The starting design was a 68-residue minibinder built from β-strands and connecting loops, and it could not be placed with confidence anywhere on its target, the tellurite resistance protein TehB from Burkholderiales. The target sequence may represent a single domain of that protein. Nothing here was measured in the laboratory: all structures and effects on binding were predicted by computation.

Target sequence: MTCSPHPAAVTAAPSAWVQRFAHLLPPGAQVLDLACGSGRHARWLAAQGHAVTGVDRDAHALAALPPEVDTLVADLENAPWPLPDRHFDAVVVTNYLWRPLWPQVLASIRPGGVLLYETFAQGNAAYGKPSRPDFLLAPGELLQVCAGWTVVAYEHGLLRQPERVVQRVAAIAPGLTASPPVALSA

Starting binder sequence: MEYTEKYYAETTNGDLLLVLARPIDDEEDSGSAQPYIYDVYRYNPETDEFDFAFSFIAYAGETLVFER

In silico complex, binder last:
Amino acid sequence: MTCSPHPAAVTAAPSAWVQRFAHLLPPGAQVLDLACGSGRHARWLAAQGHAVTGVDRDAHALAALPPEVDTLVADLENAPWPLPDRHFDAVVVTNYLWRPLWPQVLASIRPGGVLLYETFAQGNAAYGKPSRPDFLLAPGELLQVCAGWTVVAYEHGLLRQPERVVQRVAAIAPGLTASPPVALSA
Amino acid sequence: MEYTEKYYAETTNGDLLLVLARPIDDEEDSGSAQPYIYDVYRYNPETDEFDFAFSFIAYAGETLVFER
């Protein structure tokens, strides 16, 4: 029997939310994948020609990313914001919630830029972790965070496989004048 | 810990897999998704059994694609 311990034969797909709204990004966008882990979104967006920066505290997770993804090892919770002079056409945040970062996250998005945010929300304690209120979005919270932005889509509800409660938003930062309507799908 | 997820999958080249997942016991409740260990078995038509193939870690909410 040959042991084959390497999971290179298994990949994680980008979330359906990110896939649905990636068309909001301009071609060759500068994208931040914040708290990216092993970078399923960074990898997917880079394959579409975007210039992606992946940030995570786990250097081992970042090492799995292809060299075309710009990586930065950073502690987002116990150190200053690591990208104070960087601005992006889009920021992607999935499965991560650290509320003190929100001013920096929003400020890092250029006028007319895109926020794609998806994480666990109130109701998830019935299904698993995270379960503490500190780690769960309150109902409507992403709408409040995006006050003044154009909210393209917002959801709070149960997903299956696995069962989990999430809240998610696709939103466009203010600063564009007289913009054409945003397409809801590609 | 007991497996909380069990399903069949097919590799891109047509092998049949049995996929079992169990949460990794972690005392800290964080803002991150629950990690799971996946134990993957490949169907062996010569024996009509699933033989252990490999294991890996993935997180709640990730859709997995099996290349082999």

Each trial introduced one or two substitutions into the incumbent, the best design up to that point, and was judged against it.

The first trial combined S32T and T63V, both in binder loops, and predicted affinity was essentially unchanged. In the variant, Thr32 grazed the target's Lys129 and Pro130, while Val63 rested against the target's Ala13 and formed a backbone-to-backbone hydrogen bond with it. Threonine and valine are similar in shape, and such a bond requires no particular side chain. The contacts brought no overall advantage, and the starting design remained the incumbent.

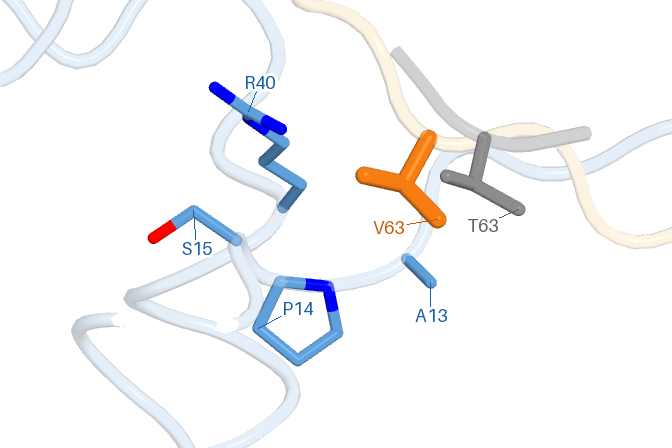
T63V is shown with target residues Ala13, Pro14, Ser15 and Arg40, with the old side chain in gray, the new one in orange and the target's residues in blue. Here and below, any dashes link polar atoms that lie close in one sampled model; the discussion ignores those that don't recur across predictions.

With G31P, the second trial, the modelled interface improved. Where the glycine-containing loop had lacked a reliable position, Pro31 now nestled among the target's Glu77, Tyr96, Trp98 and Phe135, and its backbone hydrogen-bonded to that of Leu97. Glycine has no side chain and allows many backbone conformations. Proline restricts the backbone and offers a compact ring that fits well against aromatic faces, so it probably both ordered the loop and gave it an anchor. G31P was carried forward.

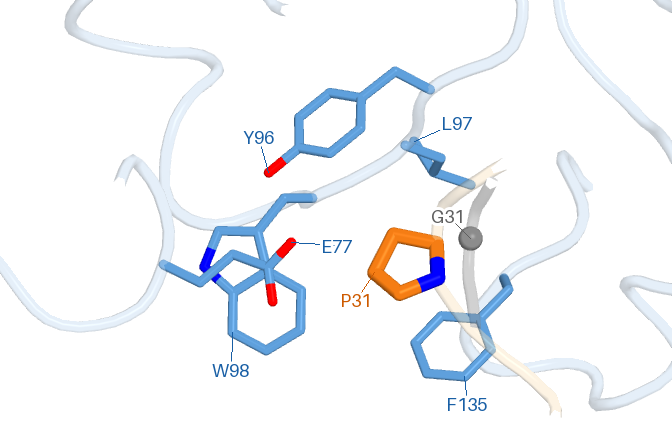
G31P is shown with the target's Glu77, Tyr96, Leu97, Trp98 and Phe135.

The third trial paired D25E with A58K, and predicted affinity fell sharply. The binder's loop residue Asp25 had only brushed the target's Lys129, and Ala58, in the binder's fourth strand, had made no lasting contact with the target. Yet the variant could no longer be positioned reliably. So little prior contact did not explain so large a loss. A long, charged lysine in place of a small alanine might have disturbed the binder's own packing, but the two effects could not be separated. Both substitutions were discarded.

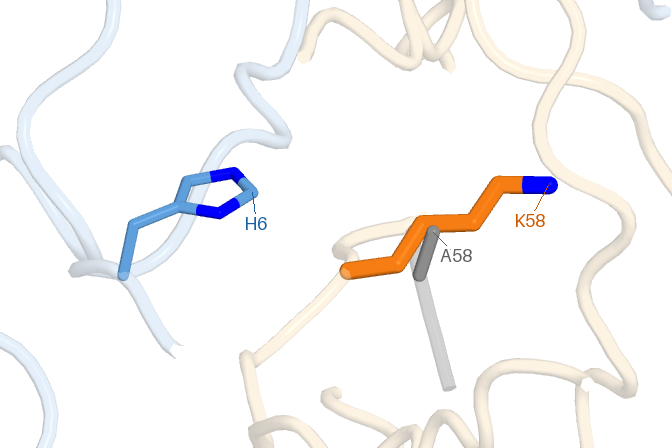
A58K is shown with the target's His6.

R68D, in the fourth trial, reversed the charge of the binder's last side chain and was predicted to be harmless. Arg68 had lain against the target's Ala9, whereas the shorter Asp68 only skimmed His6 and Ala8. Chain ends are often mobile and exposed to solvent, which may be why neither the charge nor the lost packing mattered much. With nothing gained, the incumbent kept its arginine.

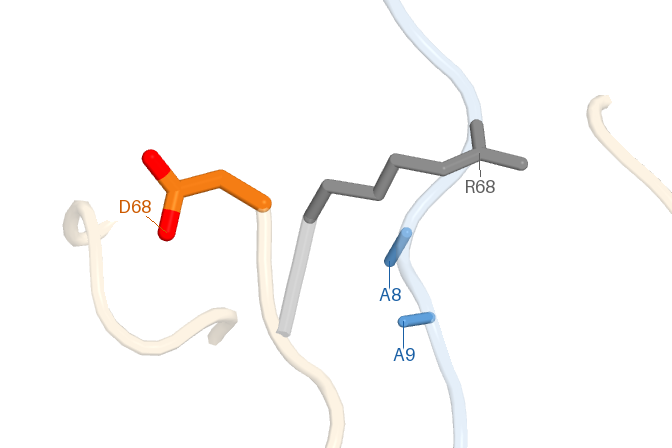
R68D is shown with the target's Ala8 and Ala9.

In the fifth trial Y7L was introduced into the binder's first strand, and the modelled interface deteriorated severely. Tyr7 had no consistent partner on the target in the incumbent, but with Leu7 the whole binding arrangement became uncertain. No lost contact accounted for this. Aromatic side chains often brace neighboring strands, and the smaller leucine, lacking both ring and hydroxyl, may have supported the binder's shape less well. Tyr7 was retained.

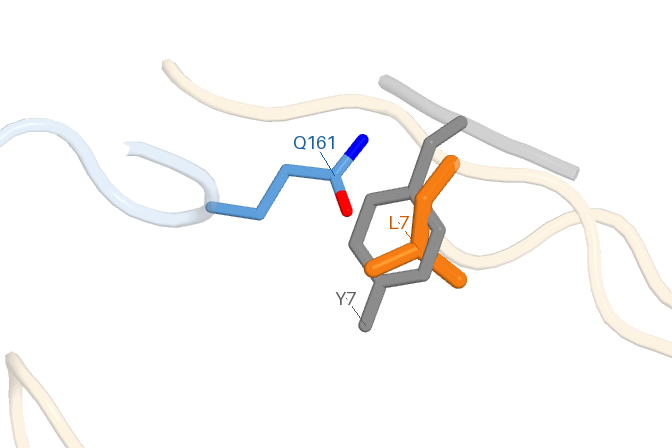
Y7L is shown with the target's Gln161, with the variant laid onto the earlier design's pose.

The sixth trial brought S32Y and Q34T into the loop carrying Pro31, and predicted affinity rose. Ser32 had made only glancing contact with the target's Asn95, Tyr96 and Pro130. Tyr32 settled against Ala35, Arg57, Glu77 and Tyr96 and hydrogen-bonded to Glu77, a setting well suited to a broad ring with a polar tip. Thr34 leaned on the target's Lys129, as Gln34 had. Elsewhere, the binder's Thr63 gained a hydrogen bond to the backbone of the target's Gln161, while the binder's Ala33 and Glu62 lost their packing against the target's Phe120 and Arg40, respectively. The new contacts suggested that tyrosine was the main contributor, although neither substitution was tested alone. Both passed into the incumbent.

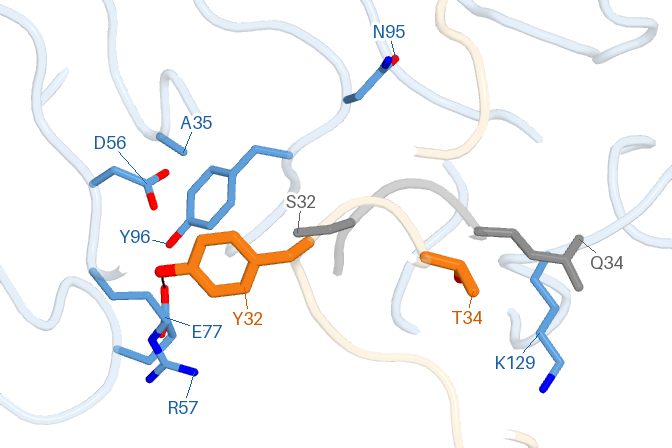
S32Y and Q34T are shown with the target's Ala35, Asp56, Arg57, Glu77, Asn95, Tyr96 and Lys129.

E62H, the seventh trial, left predicted affinity about where it had been. In the loop before the binder's fifth strand, Glu62 had rested against the target's Ala12. His62 preserved that contact and also reached Arg40. An imidazole ring can lie against an arginine side chain, but it lacks glutamate's complementary charge, and the added contact made no clear difference. The substitution was not adopted.

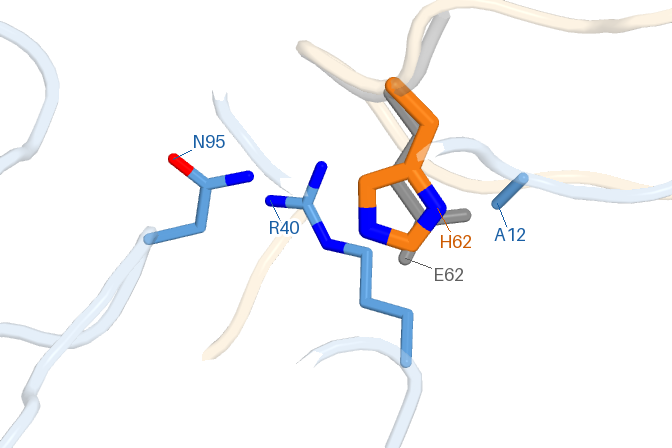
E62H is shown with the target's Ala12, Arg40 and Asn95.

The eighth trial tested D25T together with R68K, and the modelled interface neither improved nor deteriorated. Position 25 of the binder made no persistent target contact as either aspartate or threonine. At the binder's end, Arg68 had lightly touched the target's Ser4, Pro7 and Ala9, and Lys68 brushed only Ala9. Both positions appeared peripheral, and the incumbent stood. The tolerance of threonine at position 25 cast some suspicion on A58K in the third trial, though it did not clear D25E.

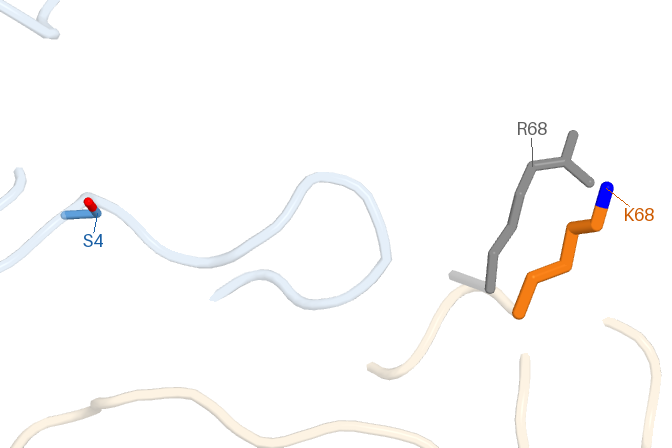
R68K is shown with the target's Ser4.

D29E, tested alone in the ninth trial, was predicted to be helpful. The binder's Asp29 was already well engaged with a target loop, lying against Pro130, Arg132 and Phe135 and hydrogen-bonding to the Ser131 side chain and to the backbone of Ser131 and Arg132. Glu29 kept all of this and added a salt bridge to Lys129. The binder's Pro23 also came to rest against that lysine. The extra methylene group apparently let the carboxylate reach a positive charge without giving up its existing partners. The variant became the incumbent.

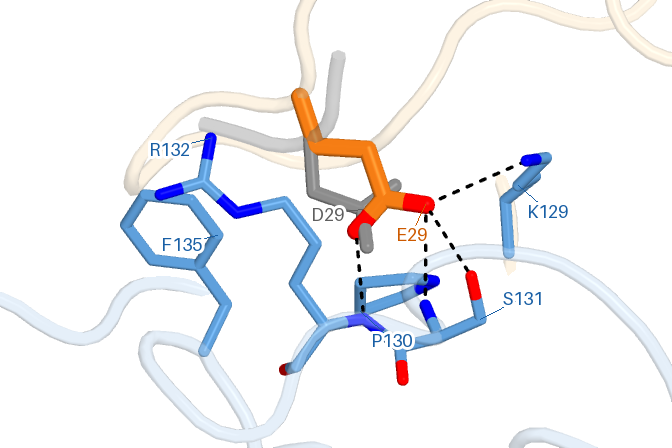
D29E is shown with the target's Lys129, Pro130, Ser131, Arg132 and Phe135.

The tenth trial, F52Y in the binder's fourth strand, had no appreciable effect on predicted affinity. Neither Phe52 nor Tyr52 engaged the target consistently. The substitution preserved the aromatic ring and added a hydroxyl that found no partner across the interface. Phenylalanine stayed.

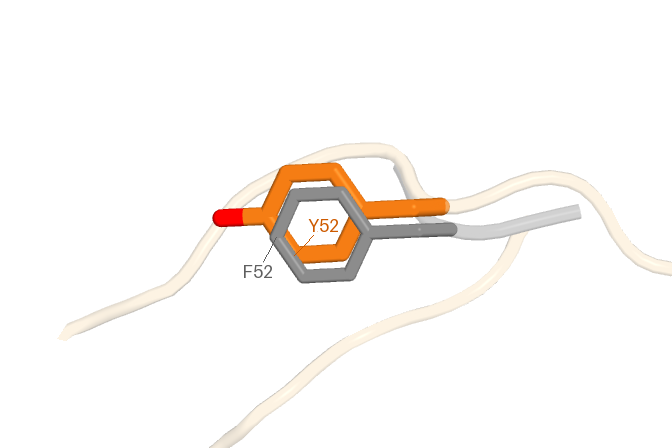
F52Y is shown with no target residue close enough to be drawn.

In the eleventh trial, V65I in the binder's fifth strand was predicted to be neutral. Val65 had formed a backbone-to-backbone hydrogen bond with Thr11, in a strand near the target's amino terminus. Ile65 maintained it and added contact with the target's Ala13, and the binder's Glu62 gained a salt bridge to the target's Arg40. Valine and isoleucine are both β-branched and favor strands, which probably made them interchangeable here. The extra contacts were not enough to displace the incumbent.

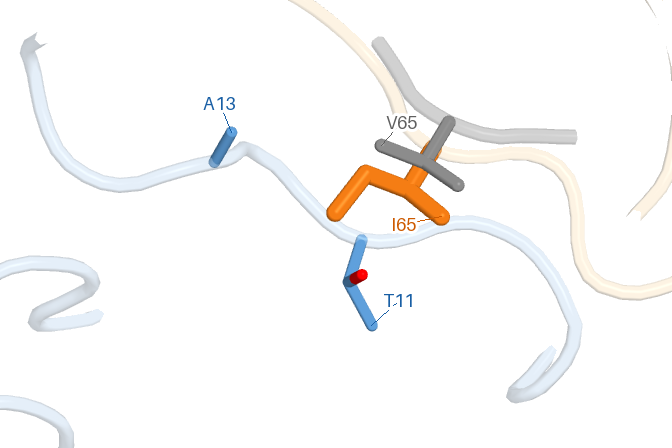
V65I is shown with the target's Thr11 and Ala13.

When E29R and F66Y were combined in the twelfth trial, the modelled interface deteriorated drastically. The binder's Glu29 had held the target's Lys129 and the loop following it, and Phe66, in the fifth strand, had covered the target's Val10. The variant had no dependable placement. Arginine could not replace a carboxylate as a hydrogen-bond acceptor, and it would bring positive charge close to Lys129 and Arg132, making E29R the likelier cause. However, a new hydroxyl beside the nonpolar Val10 could also have been costly. Neither substitution was kept.

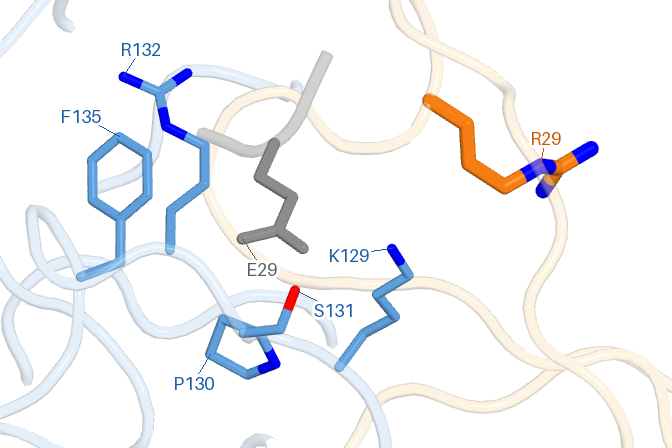
E29R is shown with the target's Lys129, Pro130, Ser131, Arg132 and Phe135, with the variant laid onto the earlier design's pose.

The thirteenth trial joined L64F to V65I, and predicted affinity rose. The binder's Leu64 had contacted the target's Val10 and Ala12, and the broader Phe64 extended across Thr11 as well. Ile65 preserved the backbone bond to Thr11. The binder's Glu62 again formed a salt bridge with the target's Arg40 but left Ala12, and the binder's Ala60 lost a backbone hydrogen bond to the target's Asn95. Because V65I alone had produced the same salt bridge without an overall gain, the benefit probably came from phenylalanine covering more of the target strand, perhaps in concert with isoleucine. Both substitutions were carried forward.

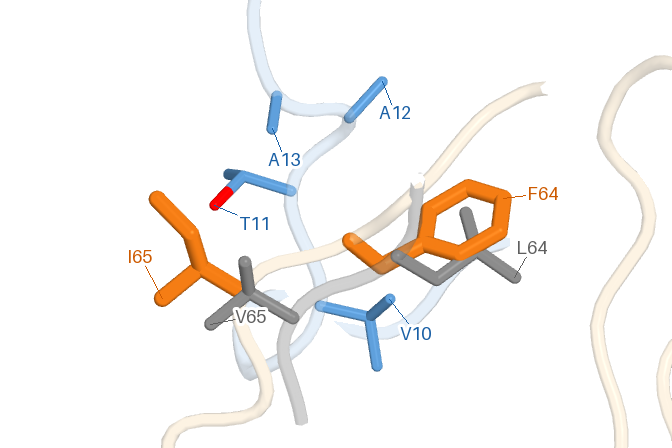
L64F and V65I are shown with the target's Val10, Thr11, Ala12 and Ala13.

Y59E, the fourteenth trial, was predicted to be harmful. Tyr59, in the binder's fourth strand, had made no regular target contact. Glu59 hydrogen-bonded to the target's Asn95, and the binder's Ala33 also packed against that residue. However, the binder lost the salt bridge from Glu29 to Lys129, the hydrogen bond from Tyr32 to Glu77, and a contact that Tyr7 had by then acquired with Gln161. Replacing the ring with a carboxylate seemed to shift the binder, gaining a local bond at the expense of more useful ones elsewhere. The incumbent kept Tyr59.

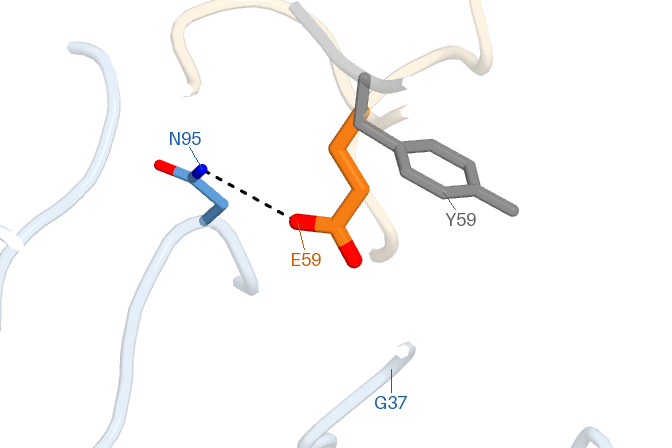
Y59E is shown with the target's Gly37 and Asn95.

The fifteenth trial repeated F52Y, now in the presence of Phe64 and Ile65, and the modelled interface was much the same. As before, neither aromatic residue at position 52 of the binder held on to the target, so the hydroxyl had little to contribute. The incumbent was unchanged.

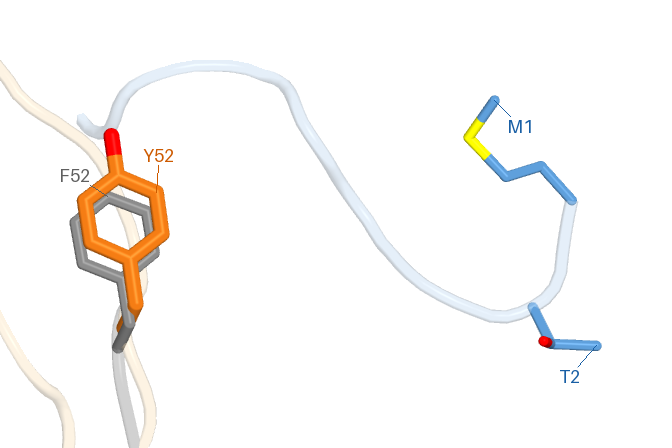
F52Y is shown with the target's Met1 and Thr2.

In the sixteenth trial, F52Y and E62D together were predicted to be harmless. The binder's Tyr52 again had no stable target partner. Asp62 retained the salt bridge to the target's Arg40 but not the accompanying packing of the longer glutamate, and the binder's Gly61 lost its backbone hydrogen bond to the target's Arg164. These losses apparently cost little, but nothing favored the variant, and it was set aside.

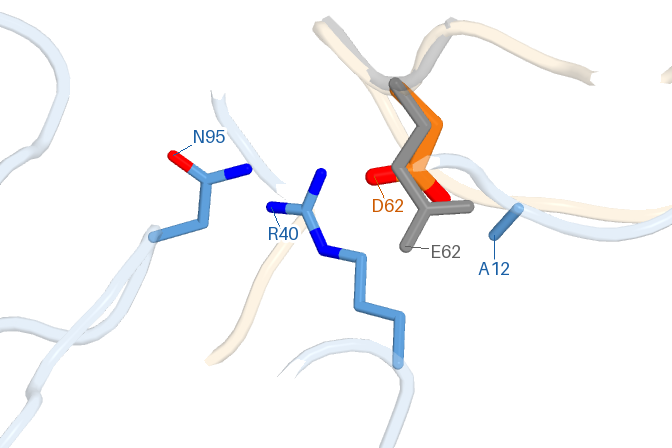
E62D is shown with the target's Ala12, Arg40 and Asn95.

The best design overall was therefore the one from the thirteenth trial, carrying D29E, G31P, S32Y, Q34T, L64F and V65I. Its modelled interface was greatly improved over the start and was predicted with confidence.

Final binder sequence: MEYTEKYYAETTNGDLLLVLARPIDDEEESPYATPYIYDVYRYNPETDEFDFAFSFIAYAGETFIFER

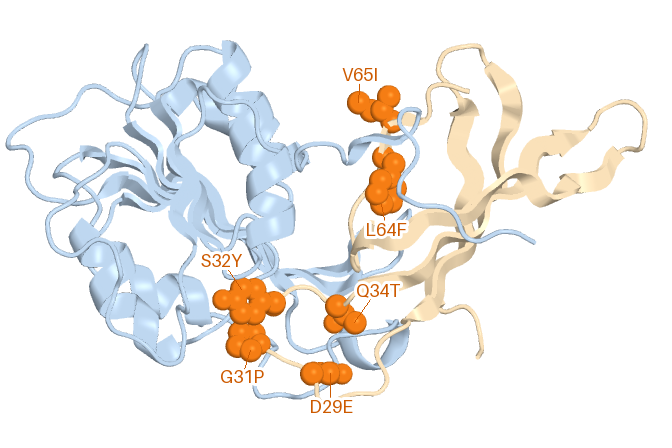
The whole final complex is shown with the target in pale blue, the binder in pale orange and the side chains that differ from the start as orange spheres.

The predictions favored a binder that held TehB in two main regions. In the first, a binder loop supplied an acid at position 29 long enough to reach the target's Lys129 while bonding to Ser131 and the Arg132 backbone, a proline at 31 against Tyr96, Trp98 and Phe135, and a tyrosine at 32 that lay beside Arg57 and hydrogen-bonded to Glu77. The binder's Pro23, Thr34 and Tyr36 also gathered around Lys129. In the second, binder residues 63 to 67 ran alongside the target's Ala9 to Ala13, pairing through the backbone. This region favored large nonpolar side chains, with Phe64 spanning the target strand and the binder's Phe54, Phe56 and Phe66 meeting Val10, while position 65 accepted valine or isoleucine.

Binder positions 52, 62 and 68 tolerated the alternatives tried, and extra contacts alone were no guarantee of higher predicted affinity. The predictions argued against Y7L and Y59E, even though neither tyrosine had an evident interface role when it was replaced. They also disfavored the pairs D25E with A58K and E29R with F66Y, within which the most plausible liabilities were a bulky charge at position 58 and a positive charge facing the target's Lys129 and Arg132.